The DUF2750 domain-containing protein from Porphyromonas posed a mixed chemical problem. The site combined a strand with exposed backbone groups, hydrophobic side chains, and loops bearing both positive and negative charges, and an 89-residue minibinder had to accommodate them together. All structures and effects described here were computed by comparing predicted complexes, and none was measured.

Target sequence: MNGLNIEEFMNLPYGKRFSYTISRIKENQTIWSFKRKSGKFSMNIGINDIPKLLVWSDENSAYYNLTKEWSNEKVVSISVEEFEKELYPKLLAGNYNILVATMEYKRGKVISAQNFLNLIRKD

Starting binder: MTLEELLKEAEEIEKIDLAEILKSGDKEKLKELKKKAKKAKKNLKEADKIVDKMEDGKEAEKVEKKIEKIRKANLKLIVAALGNKAYLN

Co-folded model of the target and the binder:
């Protein structure tokens, strides 16, 4: 499946932005996220919410969100294999969730780390 | 609550002068700001659920744009008053 540009992606309804993002991550086996300069992965913690790892399917979507309070972060990628080996155990231990494809003020979808991994693994 | 009631209540946060509250250093105004931002976020989540059930079309798009405008304003309040960042060790 060919990738959408930012404008096309942003015009998708909420549910389709989610399913598209999952499909692209699964196809490419690559997750895009943020790190702070110190090397730690950045998370959104909303009001009284469980911390959530921010994820996108492509570099441009991540960069679109590199503004305002996130402007000092770095856009990074990690393979699904590296995610499963290095991040997933930490996310489980902390009971942290995944925030999929938030786009500034367009909401992303929050799912458990376990459900996220299950969705993006190759069959 | 109805979608209209949720949005009318939530959009009240757009009237808040964030710069004035921060400059004043008034702890009671900041406490009230935090409460309003939390309530608006809750109302916006409920509005999202309602709009997700609406038929696709211009009406749903108009409602989604209104929700997004309010969410954008509320995010500024949340970041300033509460913060929204954490880090994975």
């Amino acid at each position: 499946m060919n990738g959408l540009n930012i404008e096309e992606f942003m015009n998708l309804p909420y549910g389709k932005r989610f399913s598209y993002t999952i499909s692209r991550i699964k196809e490419n086996q690559t997750i895009w996220s943020f790190k702070r300069k110190s090397g730690k992965f950045s998370m959104n913690i909303g009001i009284n919410d469980i911390p959530k790892l921010l994820v996108w399917s492509d570099e441009n979507s991540a960069y679109y969100n590199l503004t305002k309070e996130w402007s000092n972060e770095k856009v990074v990628s990690i393979s699904v294999e590296e995610f499963e080996k290095e991040l997933y155990p930490k996310l489980l231990a902390g009971n942290y969730n995944i925030l999929v494809a938030t786009m500034e003020y367009k909401r992303g979808k929050v799912i458990s780390a376990q459900n996220f991994l299950n969705l993006i693994r190759k069959d | 609550m109805t979608l209209e009631e949720l949005l009318k209540e939530a959009e009240e946060i757009e009237k808040i002068d964030l710069a004035e509250i921060l400059k004043s250093g008034d702890k009671e105004k900041l406490k009230e700001l935090k409460k309003k931002a939390k309530k608006a976020k809750k109302n916006l989540k409920e509005a999202d659920k309602i709009v997700d059930k609406m038929e696709d079309g211009k009406e749903a798009e108009k409602v989604e744009k209104k929700i997004e405008k309010i969410r954008k304003a509320n995010l500024k309040l949340i970041v300033a008053a509460l913060g929204n960042k954490a880090y994975l060790n």

In the starting model, the binder's third and fourth helices lay against target loops, while its short terminal strand paired with the target's strand. Each round made replacements in the binder and compared the variant with the reference, the best design up to that point.

## Round 1

Leu33Ala changed a residue with no steady contact. Arg71His replaced an arginine lying against the target's Tyr105 and Arg107, and Ala86Pro an alanine whose backbone bonded to the target's Met43. Introducing them brought a large decline in predicted binding. No reliable complex emerged. Proline lacks an amide hydrogen and may have disrupted strand pairing, although its effect was not isolated.

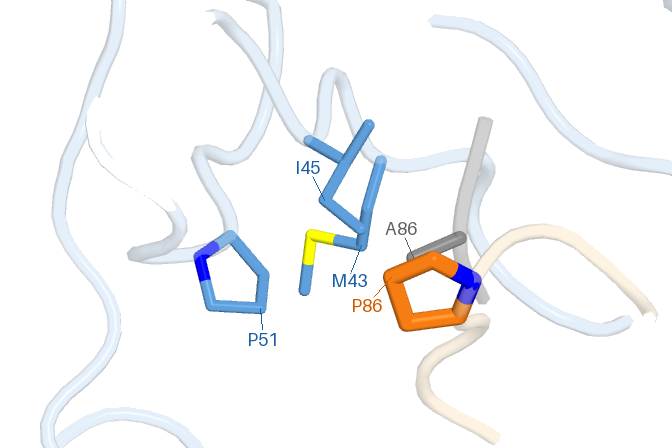
Ala86Pro near the target's Met43, Ile45 and Pro51, with the old side chain gray, the new one orange and target residues blue. These views use one predicted model apiece and draw its polar contacts as dashes; a bond that most other predictions lack is treated as absent in the text.

## Round 2

Lys41Gln replaced a lysine paired with the target's Asp49, while Val79Asn and Asn84Tyr changed residues touching the target's Glu69. In this variant, the predicted hold on the target was far weaker. Its placement was uncertain, so no contacts could explain the loss.

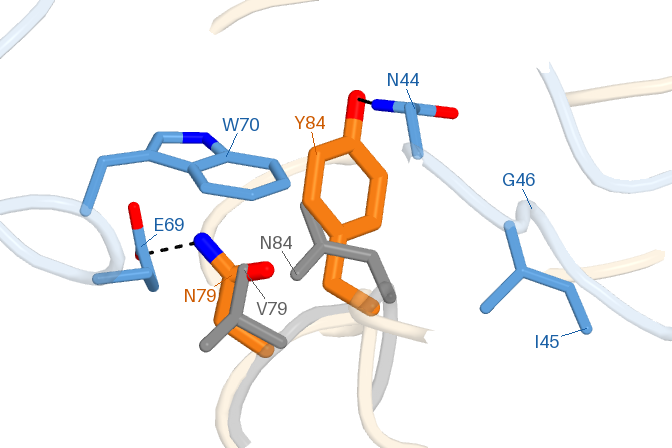
Asn84Tyr and Val79Asn near the target's Ile45, Glu69 and Trp70.

## Round 3

Asn84Met, Tyr87Phe and Asn89Glu changed residues that touched, respectively, the target's Ile45 and Glu69; Arg36, Lys40 and Ser42; and Lys40 and Lys90. Grafting them onto the reference left its modelled grip about the same, and they were not kept. The binder's Met84 retained the backbone bond to Ile45 but lost Glu69, its Phe87 lost Ser42, and its Glu89 formed a salt bridge with Lys40. Gains and losses may have cancelled.

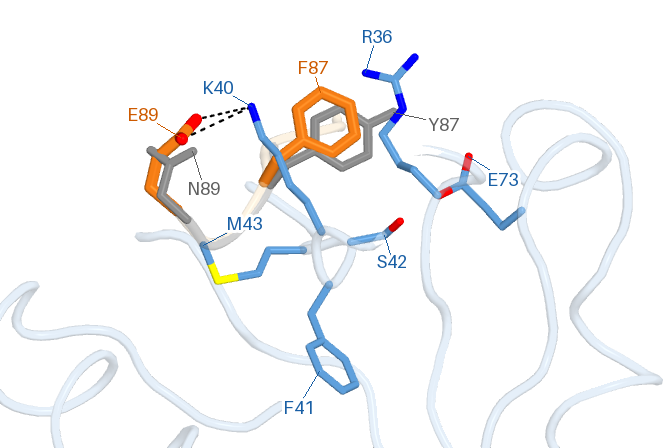
Tyr87Phe and Asn89Glu near the target's Arg36, Lys40 and Ser42.

## Round 4

Glu68Thr removed a partner of the target's Lys106, Arg71Met a hydrogen bond donor to the backbone of its Tyr105, and Asn84Ile a side chain bonded to its Glu69. Together they made the binder bind far worse in the prediction. No dependable pose was found, perhaps because several polar anchors were removed at once.

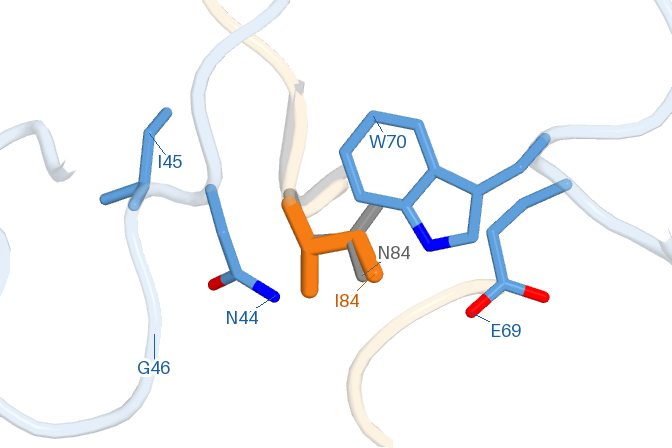
Asn84Ile near the target's Asn44, Ile45 and Glu69.

## Round 5

Lys8Ala lay away from the interface. Lys41Phe replaced the lysine touching the target's Ile47 and Asp49, and Ala86Thr the strand residue beside its Met43 and Ile45. The variant was predicted to be a far better binder and became the reference.

The binder's Phe41 lay across the target's Gly46, Ile47 and Asp49. The binder's Thr86 preserved the backbone pairing and additionally reached the target's Pro51. Threonine favors strands and offers more surface than alanine, which plausibly helped, but the three replacements were not separated.

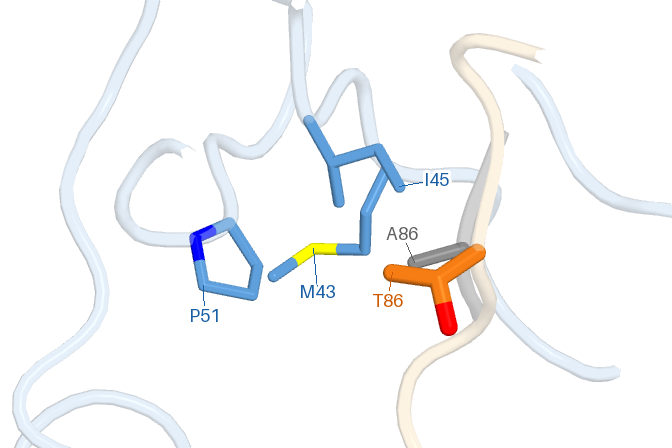
Ala86Thr near the target's Met43, Ile45 and Pro51.

## Round 6

Ile78Met changed a contact with the target's Ile47, and Val79Asp one with its Glu69. Lys85Ile replaced a lysine that engaged the target's Glu69, Trp70 and Glu73. The result was a steep decline in computed binding. The binder's Met78 still touched Ile47, but its Asp79 put negative charge beside Glu69, and its Ile85 lost both the salt bridge to Glu73 and the hydrogen bond to Glu69's backbone. Both changes probably suited this acidic loop poorly.

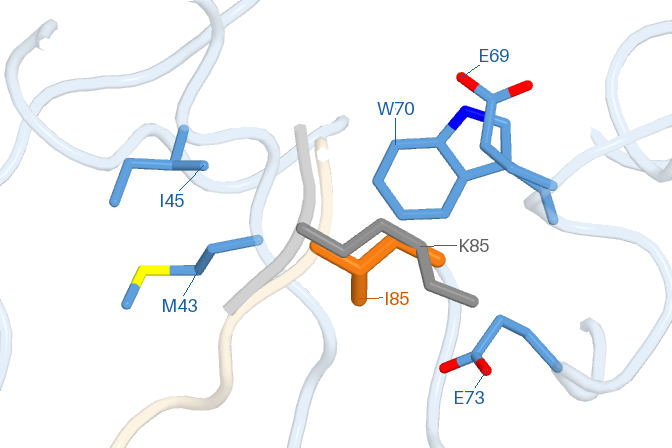
Lys85Ile near the target's Glu69, Trp70 and Glu73.

## Round 7

Arg71Leu, Asn84His and Tyr87Asp changed residues touching, respectively, the target's Tyr105, its Glu69, and its Arg36, Lys40 and Ser42. The variant's predicted hold was much weaker, and its position was unresolved. Aspartate might have seemed suited to the basic neighbors, but it sacrificed a broad ring. The individual effects remained unknown.

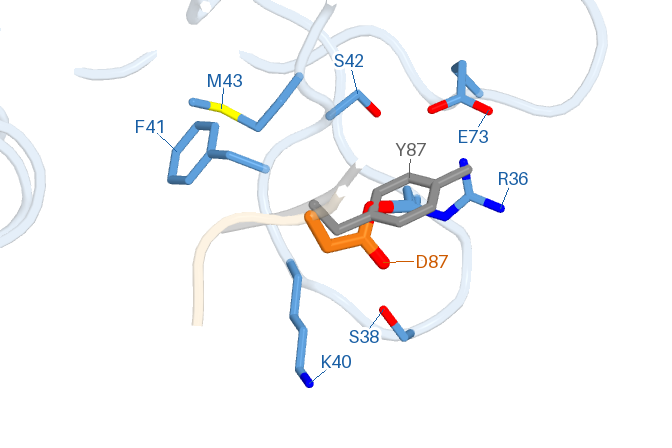
Tyr87Asp near the target's Arg36, Lys40 and Ser42.

## Round 8

Lys85Phe, Thr86Ala and Tyr87Phe changed consecutive strand residues, which touched the target's acidic loop, its Ile45 and Pro51, and its Arg36 and Lys40, respectively. These replacements greatly loosened the modelled grip, leaving no trustworthy complex. Phenylalanine had been tolerated at binder position 87 in round 3, so the lost lysine and threonine were likelier causes.

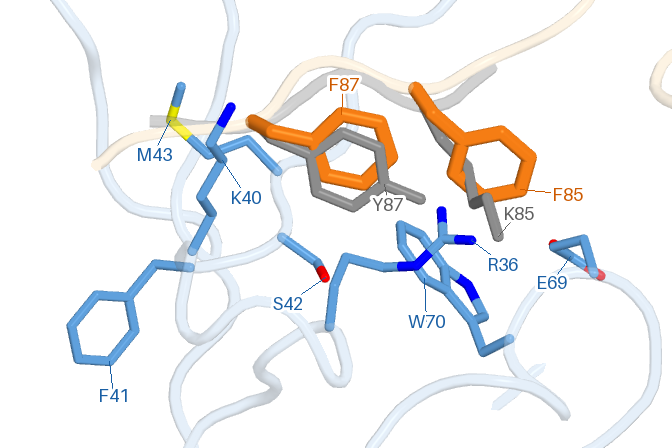
Tyr87Phe and Lys85Phe near the target's Arg36, Lys40, Glu69 and Trp70.

## Round 9

Phe41Glu replaced the ring over the target's Gly46, Ile47 and Asp49, and Glu64Asp shortened a partner of its Arg107. Leu88Phe changed the residue nestled among the target's Met43, Leu87, Lys90, Leu91 and Tyr96. The binder was predicted to bind far worse. Its Asp64 and Phe88 kept their predecessors' partners, whereas its Glu41 retained only Ile47. An acid near the target's Asp49 may have been unfavorable, or the rigid ring at binder position 88 may have fitted poorly.

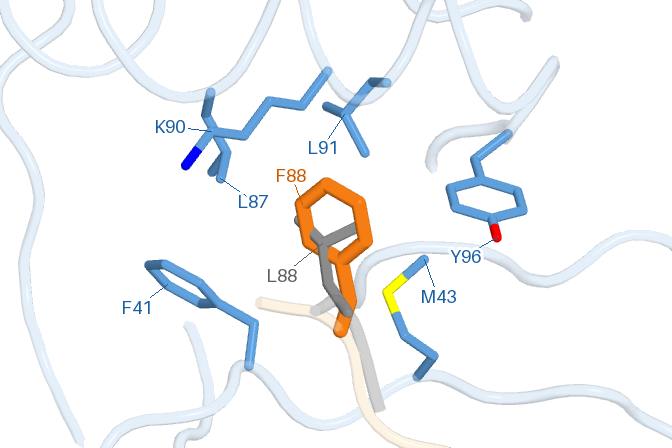
Leu88Phe among the target's Phe41, Met43, Leu87, Leu91 and Tyr96.

## Round 10

Ala60Gln changed a residue without steady contacts, Gly83Gln one that grazed the target's Gly46, and Leu88Met the leucine in the target's largely hydrophobic pocket. The variant was a better binder by prediction and became the reference. The binder's Met88 kept all of leucine's partners and also rested against the target's Phe41, while the glutamines made little or no contact. A flexible, unbranched chain may have filled the pocket more fully, though it was not tested alone.

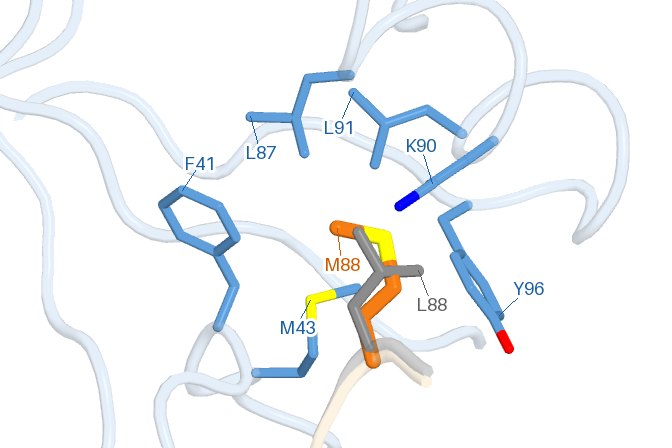
Leu88Met among the target's Phe41, Met43, Leu87, Leu91 and Tyr96.

## Round 11

Val51Ala shortened a side chain that only brushed the target's Arg107. Introducing it improved predicted binding, and it was carried into the reference. The alanine remained marginal, but the binder's Glu64 now lay against the target's Tyr14 and Arg107, and the binder's Asn84 gained a backbone hydrogen bond to the target's Asn44. A few other contacts lapsed. The benefit was probably indirect, since alanine favors helices and its small size may have let the binder settle differently.

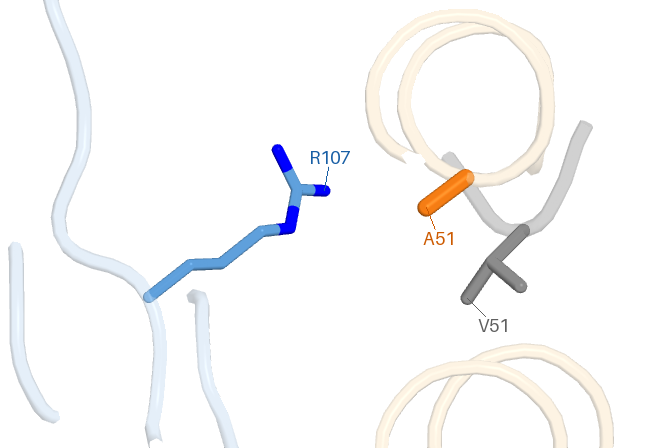
Val51Ala near the target's Arg107.

## Round 12

Glu64Lys reversed a charge paired with the target's Arg107, Val79Leu enlarged a contact with its Glu69, and Thr86Asn changed the residue against its Met43, Ile45 and Pro51. The computed hold was far weaker, with no credible arrangement of the chains. Repulsion from Arg107 and poorer hydrophobic contact along the strand were both plausible causes.

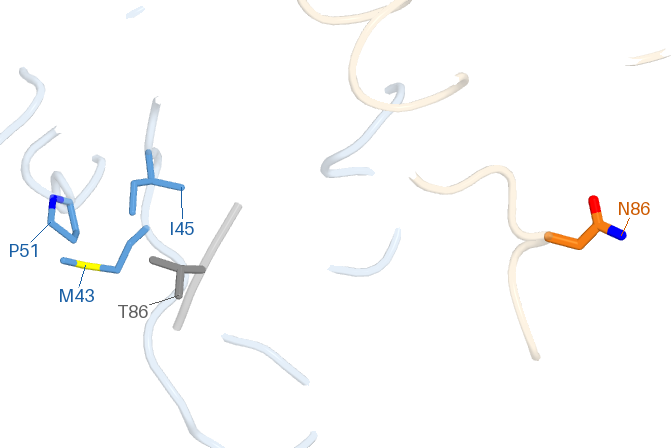
Thr86Asn, laid onto the earlier design's pose, near the target's Met43, Ile45 and Pro51.

## Round 13

Phe41Lys replaced the ring against the target's Gly46 and Ile47, Lys76Glu a residue skimming its Tyr105, and Met88Leu the occupant of its pocket. Grafting them onto the reference sharply loosened the predicted grip. The complex could not be placed reliably. Two of the replacements restored starting residues, but this round could not apportion the loss.

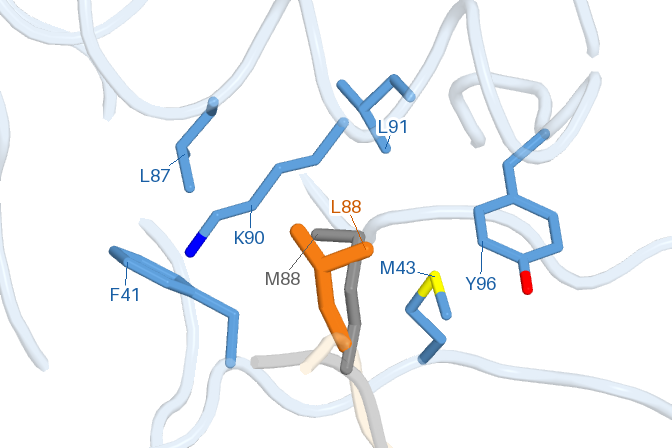
Met88Leu among the target's Phe41, Met43, Leu87, Leu91 and Tyr96.

## Round 14

Leu75Asn replaced a leucine resting on the target's Tyr105. This single change made the binder bind far worse in the model, and no convincing pose remained. Asparagine is shorter, polar and less suited to helices, so it probably gave up a valuable nonpolar contact or unsettled the binder's fourth helix.

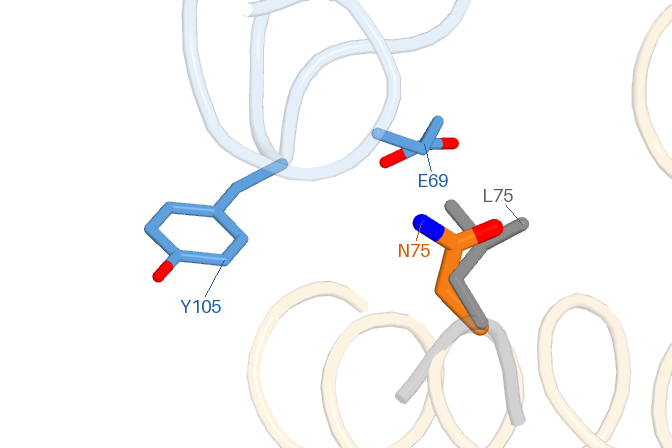
Leu75Asn near the target's Glu69 and Tyr105.

## Round 15

Glu68Ile and Lys72Asn changed residues against the target's Tyr105, the former also paired with its Lys106. Met88Lys changed the pocket residue. The variant was expected to be a far poorer binder, and its orientation was uncertain. Burying a charge among hydrophobic groups is generally costly, though the lost salt bridge may also have mattered.

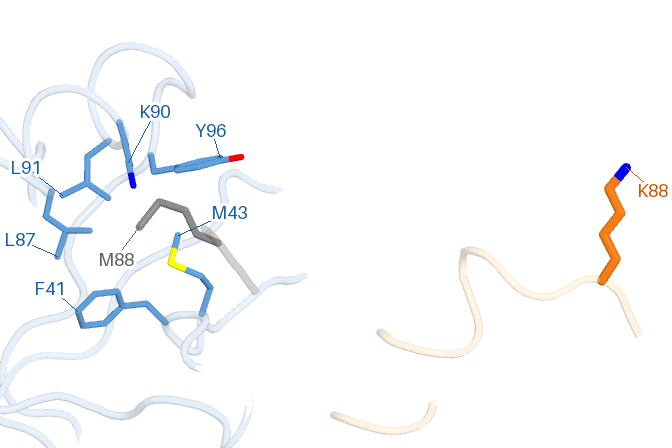
Met88Lys, laid onto the earlier design's pose, among the target's Phe41, Met43, Leu91 and Tyr96.

## Round 16

Ala51Asp and Gln83Tyr changed residues that lightly touched the target's Arg107 and Ile45, respectively. Asn84Val changed the residue bonded to the target's Asn44, Ile45 and Glu69. Predicted binding declined greatly, and no contacts could be trusted. Since methionine had been tolerated at binder position 84, branched or ring-bearing side chains may have suited that loop poorly, but each came with other replacements.

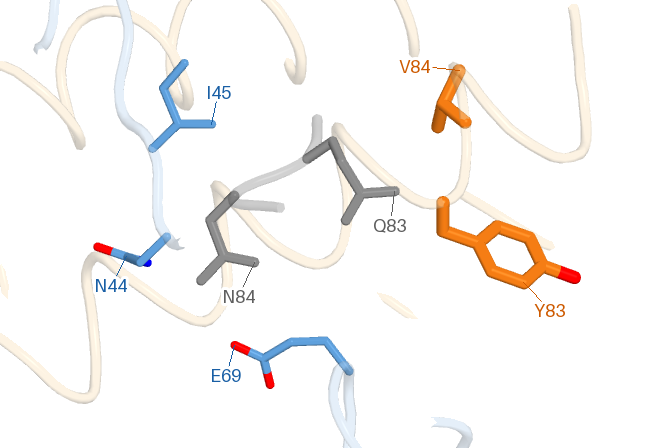
Asn84Val and Gln83Tyr, laid onto the earlier design's pose, near the target's Asn44, Ile45 and Glu69.

## Round 17

Phe41Lys, this time alone, replaced the ring against the target's Gly46 and Ile47. The predicted hold was essentially unchanged, and the reference stood. The lysine touched Ile47, hydrogen-bonded to the backbone of Gly46 and formed a salt bridge with the target's Asp49, apparently compensating for the ring. This suggested that Ala86Thr had mattered more in round 5, and that the other two replacements explained round 13.

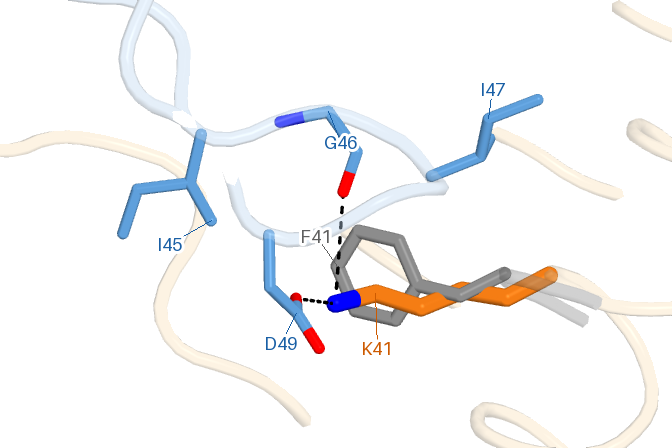
Phe41Lys near the target's Gly46, Ile47 and Asp49.

## Round 18

Phe41Lys and Met88Leu again changed the contacts with the target's Ile47 and its pocket, now joined by Leu75Gln at the target's Tyr105. The modelled grip loosened greatly. The binder's Gln75 still touched Tyr105 and bonded to the target's Glu69, while the binder's Leu88 lost side-chain contact with the target's Phe41 and Leu87. Because Phe41Lys alone had been neutral, the likelier causes were polarity at binder position 75, consistent with round 14, and a less completely filled pocket.

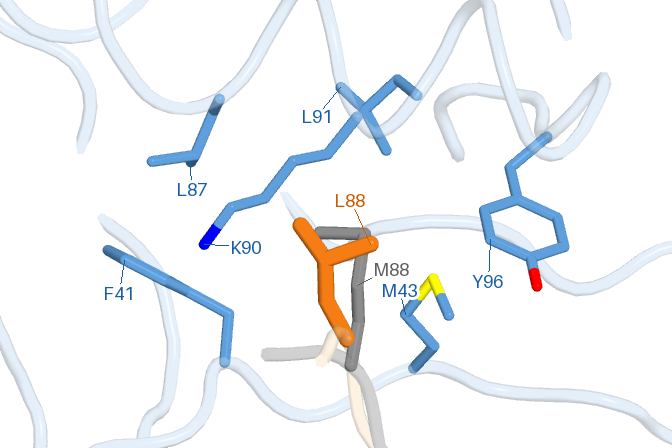
Met88Leu among the target's Phe41, Met43, Leu87, Lys90, Leu91 and Tyr96.

## Round 19

Lys38Leu changed a contact with the target's Ile47, Asp48Met removed a salt-bridge partner of its Arg107, and Glu61Arg changed a residue against its Pro13. The binder was predicted to bind far worse, and no well-defined complex formed. Losing two acids while adding an arginine may have made this face less welcoming to Arg107.

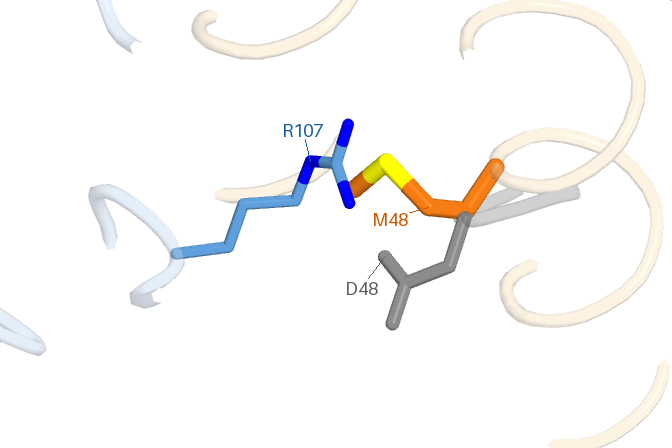
Asp48Met, laid onto the earlier design's pose, near the target's Arg107.

## What the predictions favored

The best design was the reference from round 11, carrying Lys8Ala, Lys41Phe, Val51Ala, Ala60Gln, Gly83Gln, Ala86Thr and Leu88Met. Its interface was modelled with confidence, and its predicted binding far exceeded that of the starting binder.

Final binder: MTLEELLAEAEEIEKIDLAEILKSGDKEKLKELKKKAKKAFKNLKEADKIADKMEDGKEQEKVEKKIEKIRKANLKLIVAALQNKTYMN

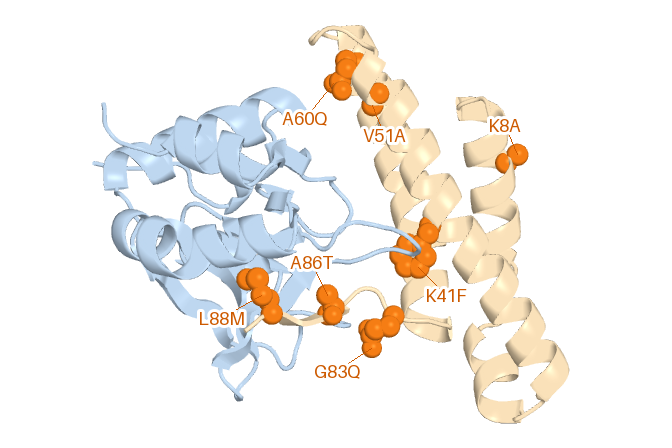
The final complex, with the target pale blue, the binder pale orange and side chains that differ from the start shown as orange spheres.

The predictions favored a binder whose residues 84 to 88 paired backbone to backbone with the target's Phe41, Met43 and Ile45. Along this segment they favored the binder's Asn84 and Lys85 toward the target's acidic loop, threonine at 86 against the target's Ile45 and Pro51, an aromatic ring at 87, and methionine at 88 in the hydrophobic pocket.

On the binder's helices, they favored leucine at 75 against the target's Tyr105 and a small alanine at 51, the best-isolated preferences. Binder position 41 accepted phenylalanine or lysine beside the target's Ile47. The binder's acids at 48, 52, 64 and 68 complemented the target's Arg107 and Lys106, while the binder's Arg71 bonded to the backbone of Tyr105.

The predictions argued against a polar amide at binder position 75. Less certainly, because replacements came in groups, they disfavored proline in the strand, charge in the pocket, acids near the target's Asp49 or Glu69, and removal of the acids facing its basic loop.